# Designing a minibinder against a methyltransferase DNA binding domain protein

The target is the methylated-DNA-[protein]-cysteine S-methyltransferase DNA binding domain-containing protein from leotiomyceta.

Target sequence: MPRSDEAEWWFNAVYAAVQEIPRGKVTSYGHIARLLGQPQRPRQVGVCLKHLPSNEPGTSHYYHSDNVPWQRVLNAKGMISHRGPGSAARQAAALRREGVRVDTDAMGEMYVDLARYGWFPDRLPSEEGLTEEDSEDEDGEGEGESESESERVGG

Starting binder sequence: QEEEEEEEEDDEAKNKQKRRWNRIMYKTLKKKIKGFIKSANKEGKKKGKKLMKKVKKQFKKLEKLKSPKEKLKNYKKLIKLMLEWQEIMEENQ

All structures and binding effects described here are computed predictions, not measurements.

## Helix 1 and its flanking contacts

Trial 1 makes M25→Q + K30→L + Q86→E in the starting binder, the first template. On helix 1, M25 rests against target N12 and K30 forms a salt bridge with target E138; on helix 3, Q86 lies against target Y62. The predicted consequence is greatly weakened binding, so the template stays. The variant cannot be placed reliably on the target. Adding negative charge and removing positive charge may suit this acidic partner poorly, but no substitution is isolated.

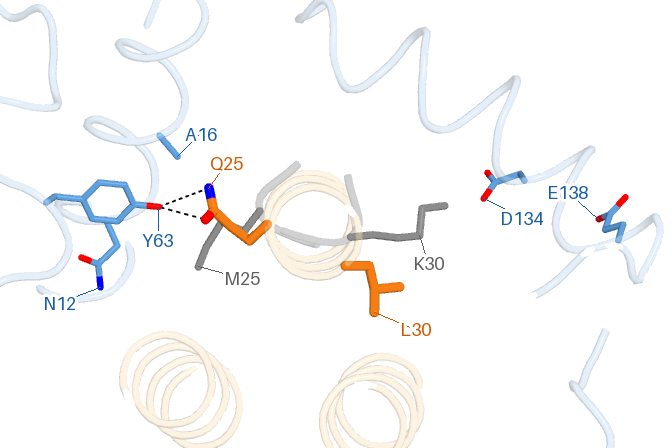
M25→Q + K30→L near target N12 and E138, with old side chains gray, new ones orange and target residues blue. Throughout, dashed lines are the polar contacts of just the one model drawn; the text goes by what most predictions agree on, which may be fewer bonds.

Trial 2 is N22→M + R23→E + K60→G. Binder N22 hydrogen-bonds to target W9, R23 grazes target L130 and D134, and K60, on helix 2, just reaches target D139. Introduced into the template, the set produces a large predicted loss in binding and is dropped. No dependable bound arrangement emerges. Possible causes include removal of the amide beside target W9, charge repulsion, and a helix loosened by glycine.

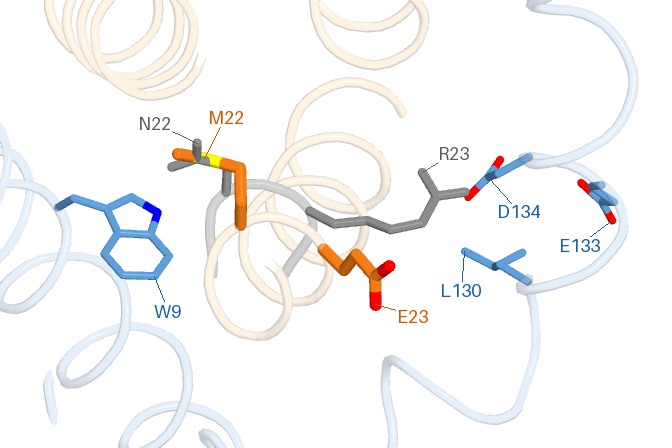
N22→M + R23→E with target W9, L130 and D134.

In trial 3, the binder is changed by I24→A + K32→L + L83→Y. Its I24 sits against target L124 and E127, K32 hydrogen-bonds to target Q19, and L83 meets target H61 and Y62. What follows for predicted binding is severe impairment, and the template is retained. The new contacts are uncertain. Alanine offers less nonpolar surface, leucine cannot replace lysine's hydrogen bond, and tyrosine needs more room; any of these could contribute.

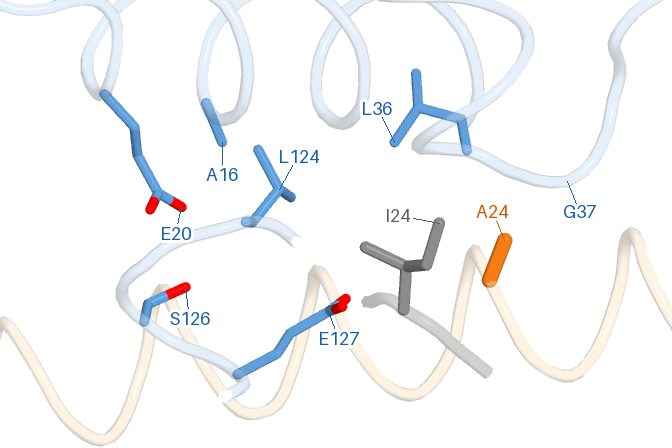
I24→A among target A16, L124 and E127.

Trial 4 combines N22→S + R23→E + K31→L, altering the hydrogen-bond partner of target W9, the arginine near target D134, and a lysine with no lasting contact. The variant looks, in prediction, like a far worse binder than the template and is set aside. Its position on the target is unresolved. Like trial 2, it both replaces N22 and reverses the charge at binder position 23, so the two explanations remain entangled.

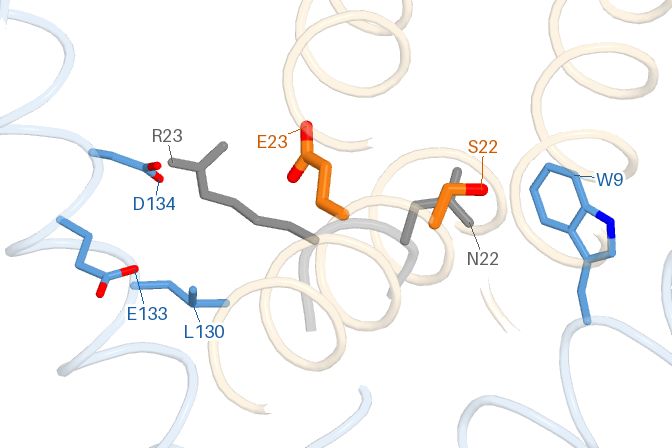
N22→S + R23→E beside target W9, E133 and D134.

Trial 5 applies M25→T + K30→G + K32→M to helix 1 residues that contact target N12, E138 and Q19, respectively. Predicted engagement of the target wanes sharply, and none of the substitutions is kept. There is no trustworthy complex to inspect. Threonine and especially glycine are poorer helix formers than the residues they replace, and losing the lysines may reduce attraction to the target.

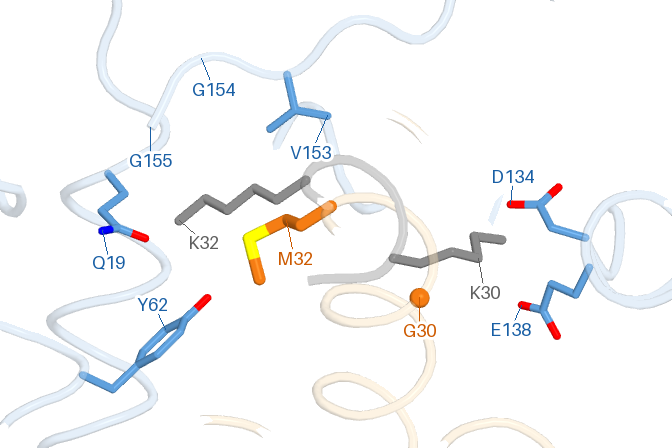
K30→G + K32→M, overlaid on the earlier design's pose, with target Q19, Y62 and E138.

## The middle of helix 1

Trial 6 makes T28→S alone, at a binder threonine that only brushes target E20 and S126. The predicted consequence is strengthened binding, and this variant becomes the template. Serine itself only skims target Q19. Elsewhere, binder I24 gains contact with target A16, K27 hydrogen-bonds to the backbone of target S126, and Y75 hydrogen-bonds to target E8. Binder W21 and L83 let go of target Q38 and Y62, respectively. Removing a methyl group may let the helix settle differently, so that the benefit comes through other residues.

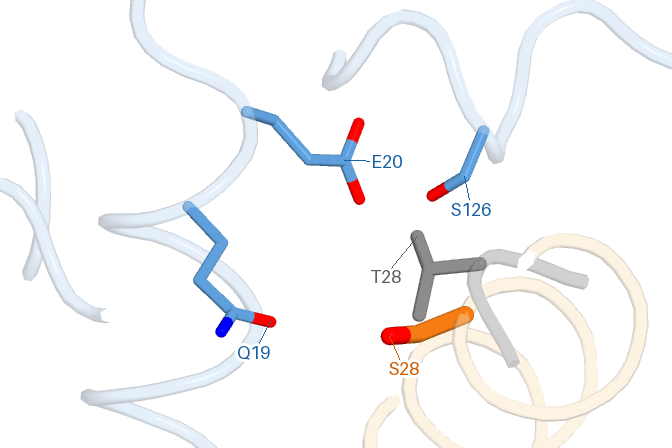
T28→S with target Q19, E20 and S126.

Trial 7 is M25→I + K30→E + K71→L. Binder M25 lies against target N12, K30 now has no regular partner, and K71, on helix 3, leans on target W9. Introduced into the template, the set produces a predicted gain in binding, and all three substitutions join S28 in the new template. I25 covers target A13 as well as N12, L71 stays against target W9, and E30 remains free.

Binder R20 adds packing against target L36 and E127, and R23 reaches target L130. Binder I24 loses target E127, K27 its hydrogen bond to target S126, and M82 its contact with target Y63. Better nonpolar coverage of the target helix bearing W9 and A13 is a plausible reason for the gain, though the credit cannot be divided.

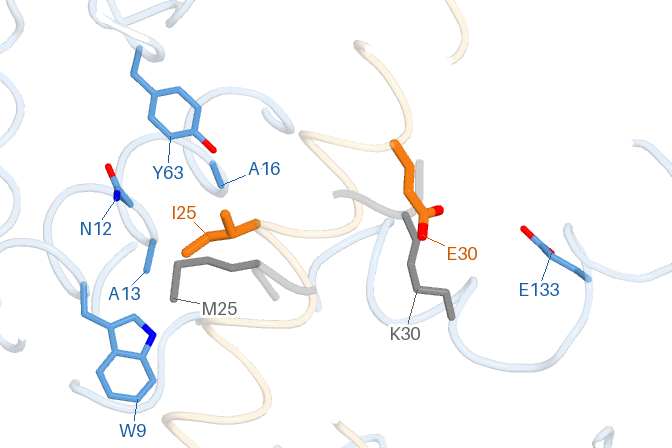
M25→I + K30→E with target W9, N12, A13 and E133.

In trial 8, the binder is changed by I24→V + L29→Y + K56→R. Its I24 nestles among target A13, A16, A17 and L124, L29 touches target Y62, and K56 has no persistent contact. What follows for modelled binding is heavy impairment, so the trial 7 template stands. V24 no longer reaches target A17, while Y29 keeps target Y62, R56 finds target E138, and S28 meets target A16. Valine may underfill the nonpolar patch, but these modest contact changes do not clearly explain so large a loss.

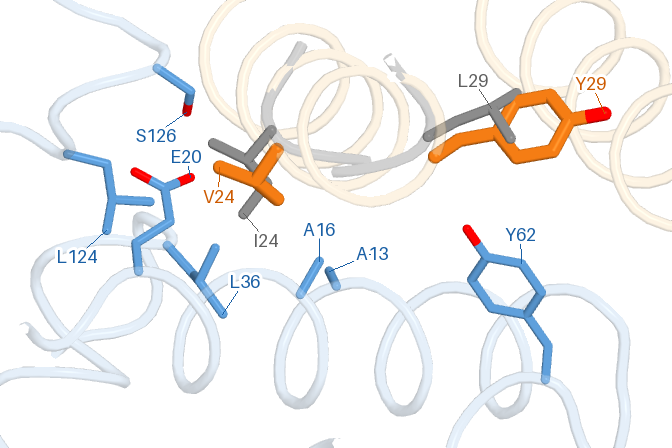
I24→V + L29→Y with target A13, A16, Y62 and L124.

## The edges near target L36 and Y62

Trial 9 tries R20→M + W21→Y + K34→D. Binder R20 hydrogen-bonds to the backbone of target L35, lies along L36 and forms a salt bridge with E127. Binder W21 fits against target W9, W10, A13 and L36, while K34 has no stable partner. The variant is predicted to be neither a better nor a worse binder than the template, and is not adopted. M20 keeps the packing without the polar bonds, Y21 reproduces tryptophan's contacts, including a hydrogen bond to the backbone of target L36, and R23 gains target E127. This suggests that another hydrogen-bonding aromatic can serve at position 21.

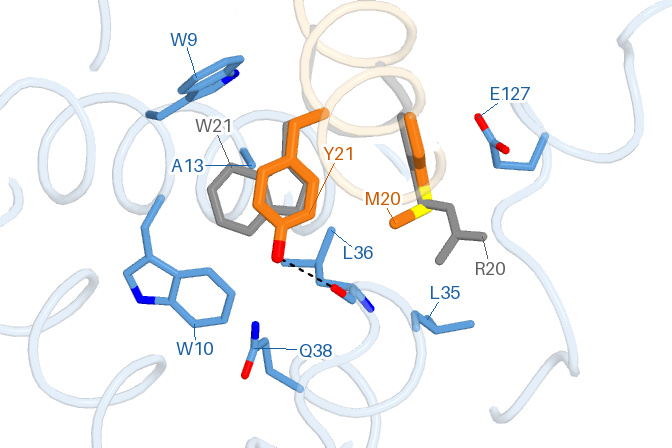
R20→M + W21→Y with target W9, W10, L36 and E127.

Trial 10 makes the charge-conserving substitutions R20→K + R23→K + E63→D. Binder R20 holds target L35, L36 and E127, R23 rests on target L130, and E63, on helix 2, makes no sustained contact. Predicted engagement of the target persists essentially unchanged, as does the template. K20 repeats arginine's interactions, K23 loses target L130, and D63 stays unengaged. Lysine seems an adequate stand-in at position 20, and the contact from position 23 appears dispensable.

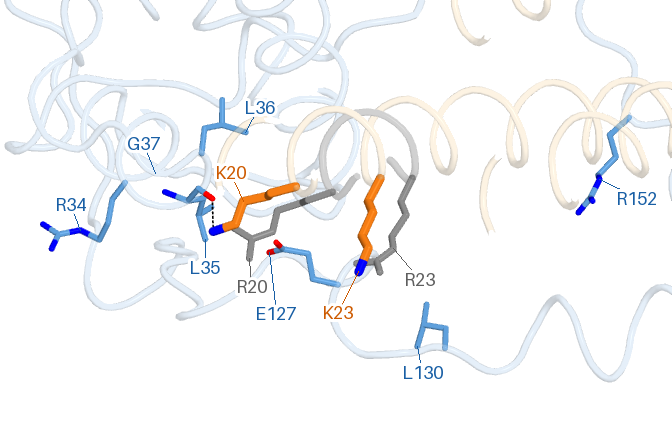
R20→K + R23→K with target L35, L36, E127 and L130.

Trial 11 tests Q86→L, replacing a helix 3 glutamine that hydrogen-bonds to the backbone of target S60 and lies against Y62. The predicted consequence is preserved binding, and the template keeps glutamine. Leucine retains target Y62 but gives up the hydrogen bond, while binder I24 gains target E127 and R23 loses target L130. The hydrogen bond probably adds little net benefit, perhaps because water competes for it.

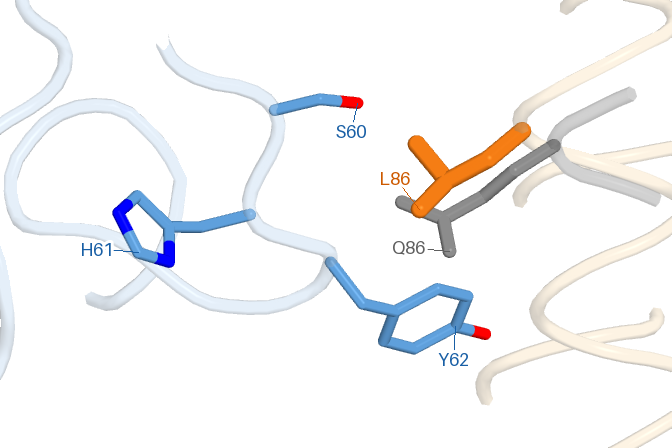
Q86→L beside target S60, H61 and Y62.

## Around target W9

Trial 12 is K18→M + R20→Y + N22→V. Binder K18 and R20 form salt bridges with target E6 and E127, respectively, and N22 both touches and hydrogen-bonds to target W9. Introduced into the template, the set produces a large loss in computed binding and is discarded. M18 and Y20 still touch their partners, but without salt bridges, and V22 disengages. The binder shifts, and despite some new contacts elsewhere, its I24 leaves target A13 and A17. Since trial 9 tolerates losing the salt bridge at position 20, suspicion falls on positions 18 and 22, or on tyrosine's bulk.

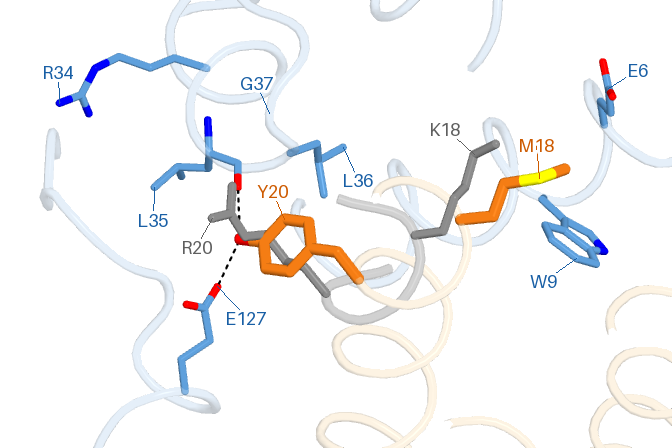
K18→M + R20→Y with target E6, W9, L36 and E127.

In trial 13, the binder is changed by N22→E + L71→H + Q86→R. Its N22 and L71 both contact target W9, and Q86 meets target S60 and Y62. What follows for predicted binding is severe impairment, leaving the template in place. E22 hardly reaches target W9, H71 stays against that ring, and R86 turns to target S60 and H61, hydrogen-bonding to the latter's backbone. The binder moves, drawing I24 off target A13 and A16. Every N22 replacement tried accompanies a large predicted loss, which suggests that its hydrogen bond helps position the helix, although none is tested alone.

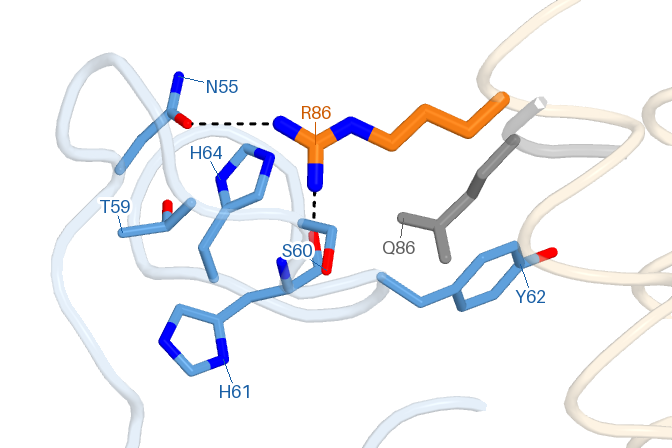
Q86→R with target S60, H61 and Y62.

## Target Y62 and the neighboring alanine patch

Trial 14 makes K32→H, where the helix 1 lysine lies along target Y62. The variant looks like neither a better nor a worse binder in prediction, so the template keeps K32. Histidine maintains the packing and adds hydrogen bonds to target Q19 and Y62. These may only repay the cost of stripping water from the polar groups.

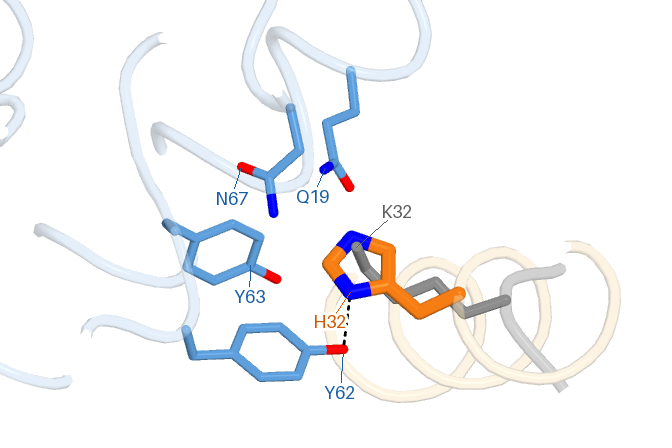
K32→H among target Q19, Y62, Y63 and N67.

Trial 15 combines I24→L + K34→P + M82→A. Binder I24 occupies the patch formed by target A13, A16, A17 and L124, K34 is unengaged, and M82 touches target Y62. Modelled engagement of the target wanes steeply, and the set is not carried forward. L24 leaves the alanines and contacts target L124 and E127, while A82 still meets target Y62. Among other rearrangements, binder W21 loses its packing with target L36, and I25 loses target A13. Leucine's different branching may fit the patch poorly, but proline could also disrupt helix 1.

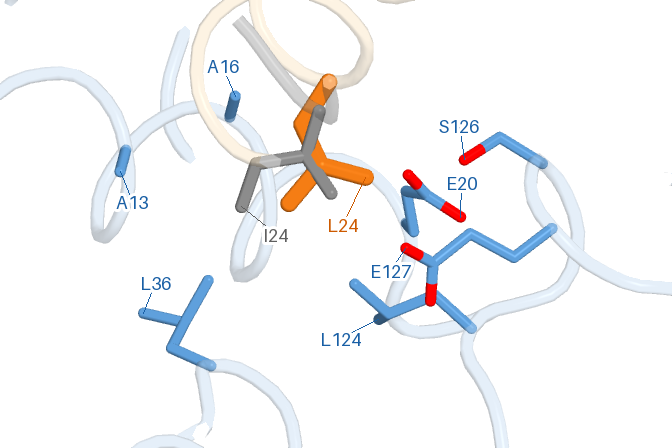
I24→L with target A13, A16, L124 and E127.

## Helix 3 against the target's N-terminal helix

Trial 16 tries S28→Y + K56→M + Y75→W. In the template, S28 hydrogen-bonds to target Q19 and Y63, K56 is free, and Y75 hydrogen-bonds to target E8 and N12 while lying against E8 and W9. The predicted consequence is much weaker binding, and the template is kept. No reliable placement is found. Crowding is plausible, given that position 28 favors serine even over threonine, and tryptophan also lacks the hydroxyl of Y75.

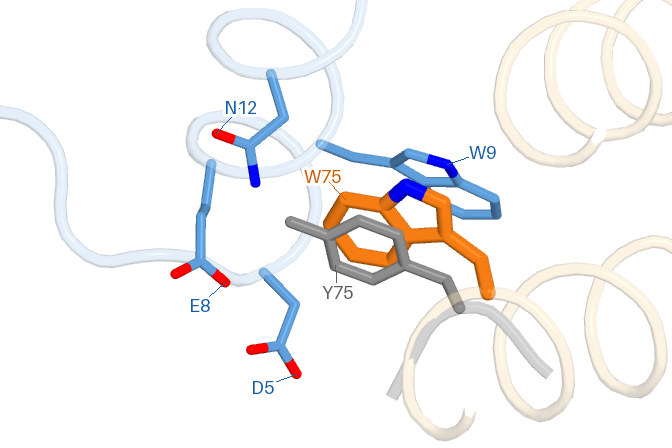
Y75→W, overlaid on the earlier design's pose, with target D5, E8, W9 and N12.

Trial 17 is L72→K, at a binder leucine resting on target W9. Introduced into the template, it produces no net change in predicted binding and is not retained. K72 keeps that contact and forms a salt bridge with target D5, but binder L71 slips off target W9. The added charge pair and the lost packing may roughly cancel.

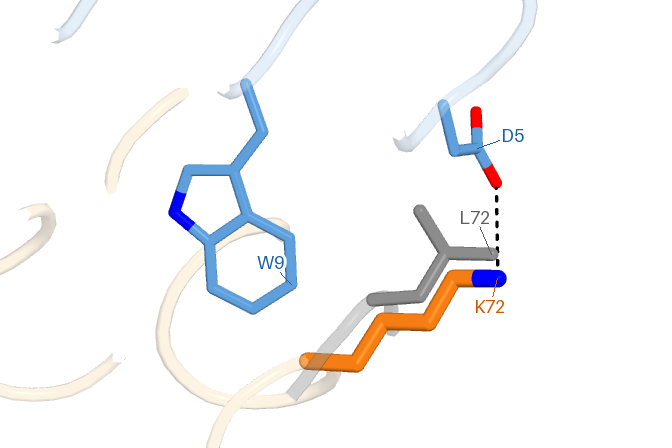
L72→K beside target D5 and W9.

In trial 18, the binder is changed by K32→W + K66→Q + Y75→E. Its K32 touches target Y62, K66 sits in a loop without a partner, and Y75 engages target E8, W9 and N12. What follows for predicted binding is major impairment, and the template stands. W32 moves to target Q19 and N67, Q66 stays free, and E75 keeps only target W9. As the binder shifts, target W9 loses its packing with binder W21 and its hydrogen bond to N22. Repulsion between the new glutamate and target E8 is a likely contributor, though the bulk of W32 may also matter.

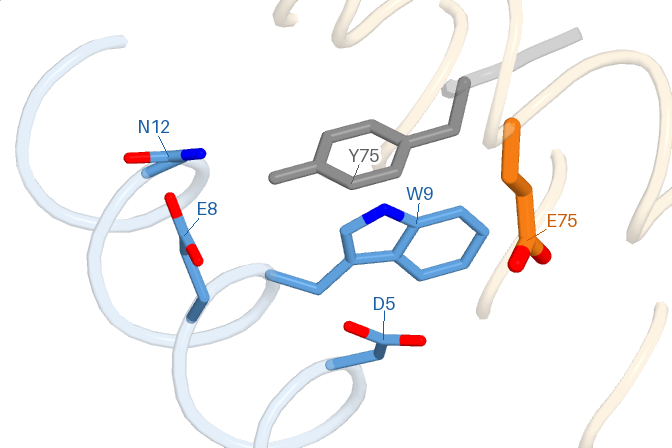
Y75→E with target D5, E8, W9 and N12.

## The interface as a whole

The best design is the trial 7 template, carrying T28→S + M25→I + K30→E + K71→L, and it is predicted to bind far better than the starting binder.

Final binder sequence: QEEEEEEEEDDEAKNKQKRRWNRIIYKSLEKKIKGFIKSANKEGKKKGKKLMKKVKKQFKKLEKLKSPKELLKNYKKLIKLMLEWQEIMEENQ

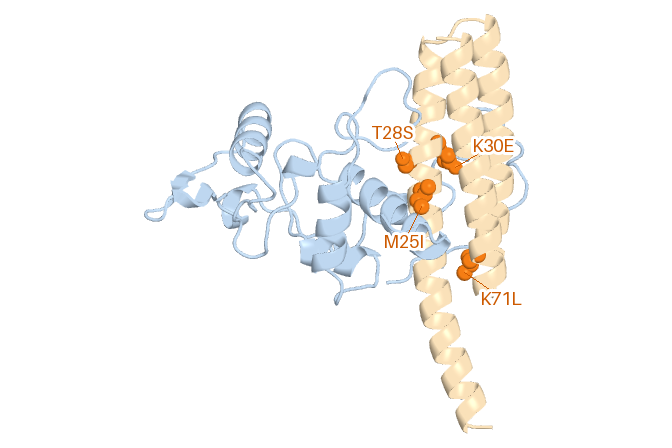
The final complex, with the target pale blue, the binder pale orange, and side chains that differ from the start as orange spheres.

The predictions favor a binder whose helices 1 and 3 surround target W9 and cover the nearby alanines. On the binder, that means a hydrogen-bonding aromatic at position 21, asparagine at 22, isoleucine at 24 and 25, a small serine at 28, leucine at 71, and tyrosine at 75 to reach target E8 and N12. Of these preferences, only serine rests on an isolated substitution.

The edges appear more permissive. Binder position 20 accepts arginine, lysine or methionine, 32 accepts lysine or histidine, 72 leucine or lysine, and 86 glutamine or leucine. Extra polar bonds at 32 and 72 bring no predicted gain.

The predictions disfavor combinations that replace binder N22, reshape I24, remove the K18 salt bridge, put bulk at 28, replace Y75, place an acid at 23, or introduce glycine or proline into a helix. They favor keeping the close fit around target W9, A13 and A16 and confining variation to the edges.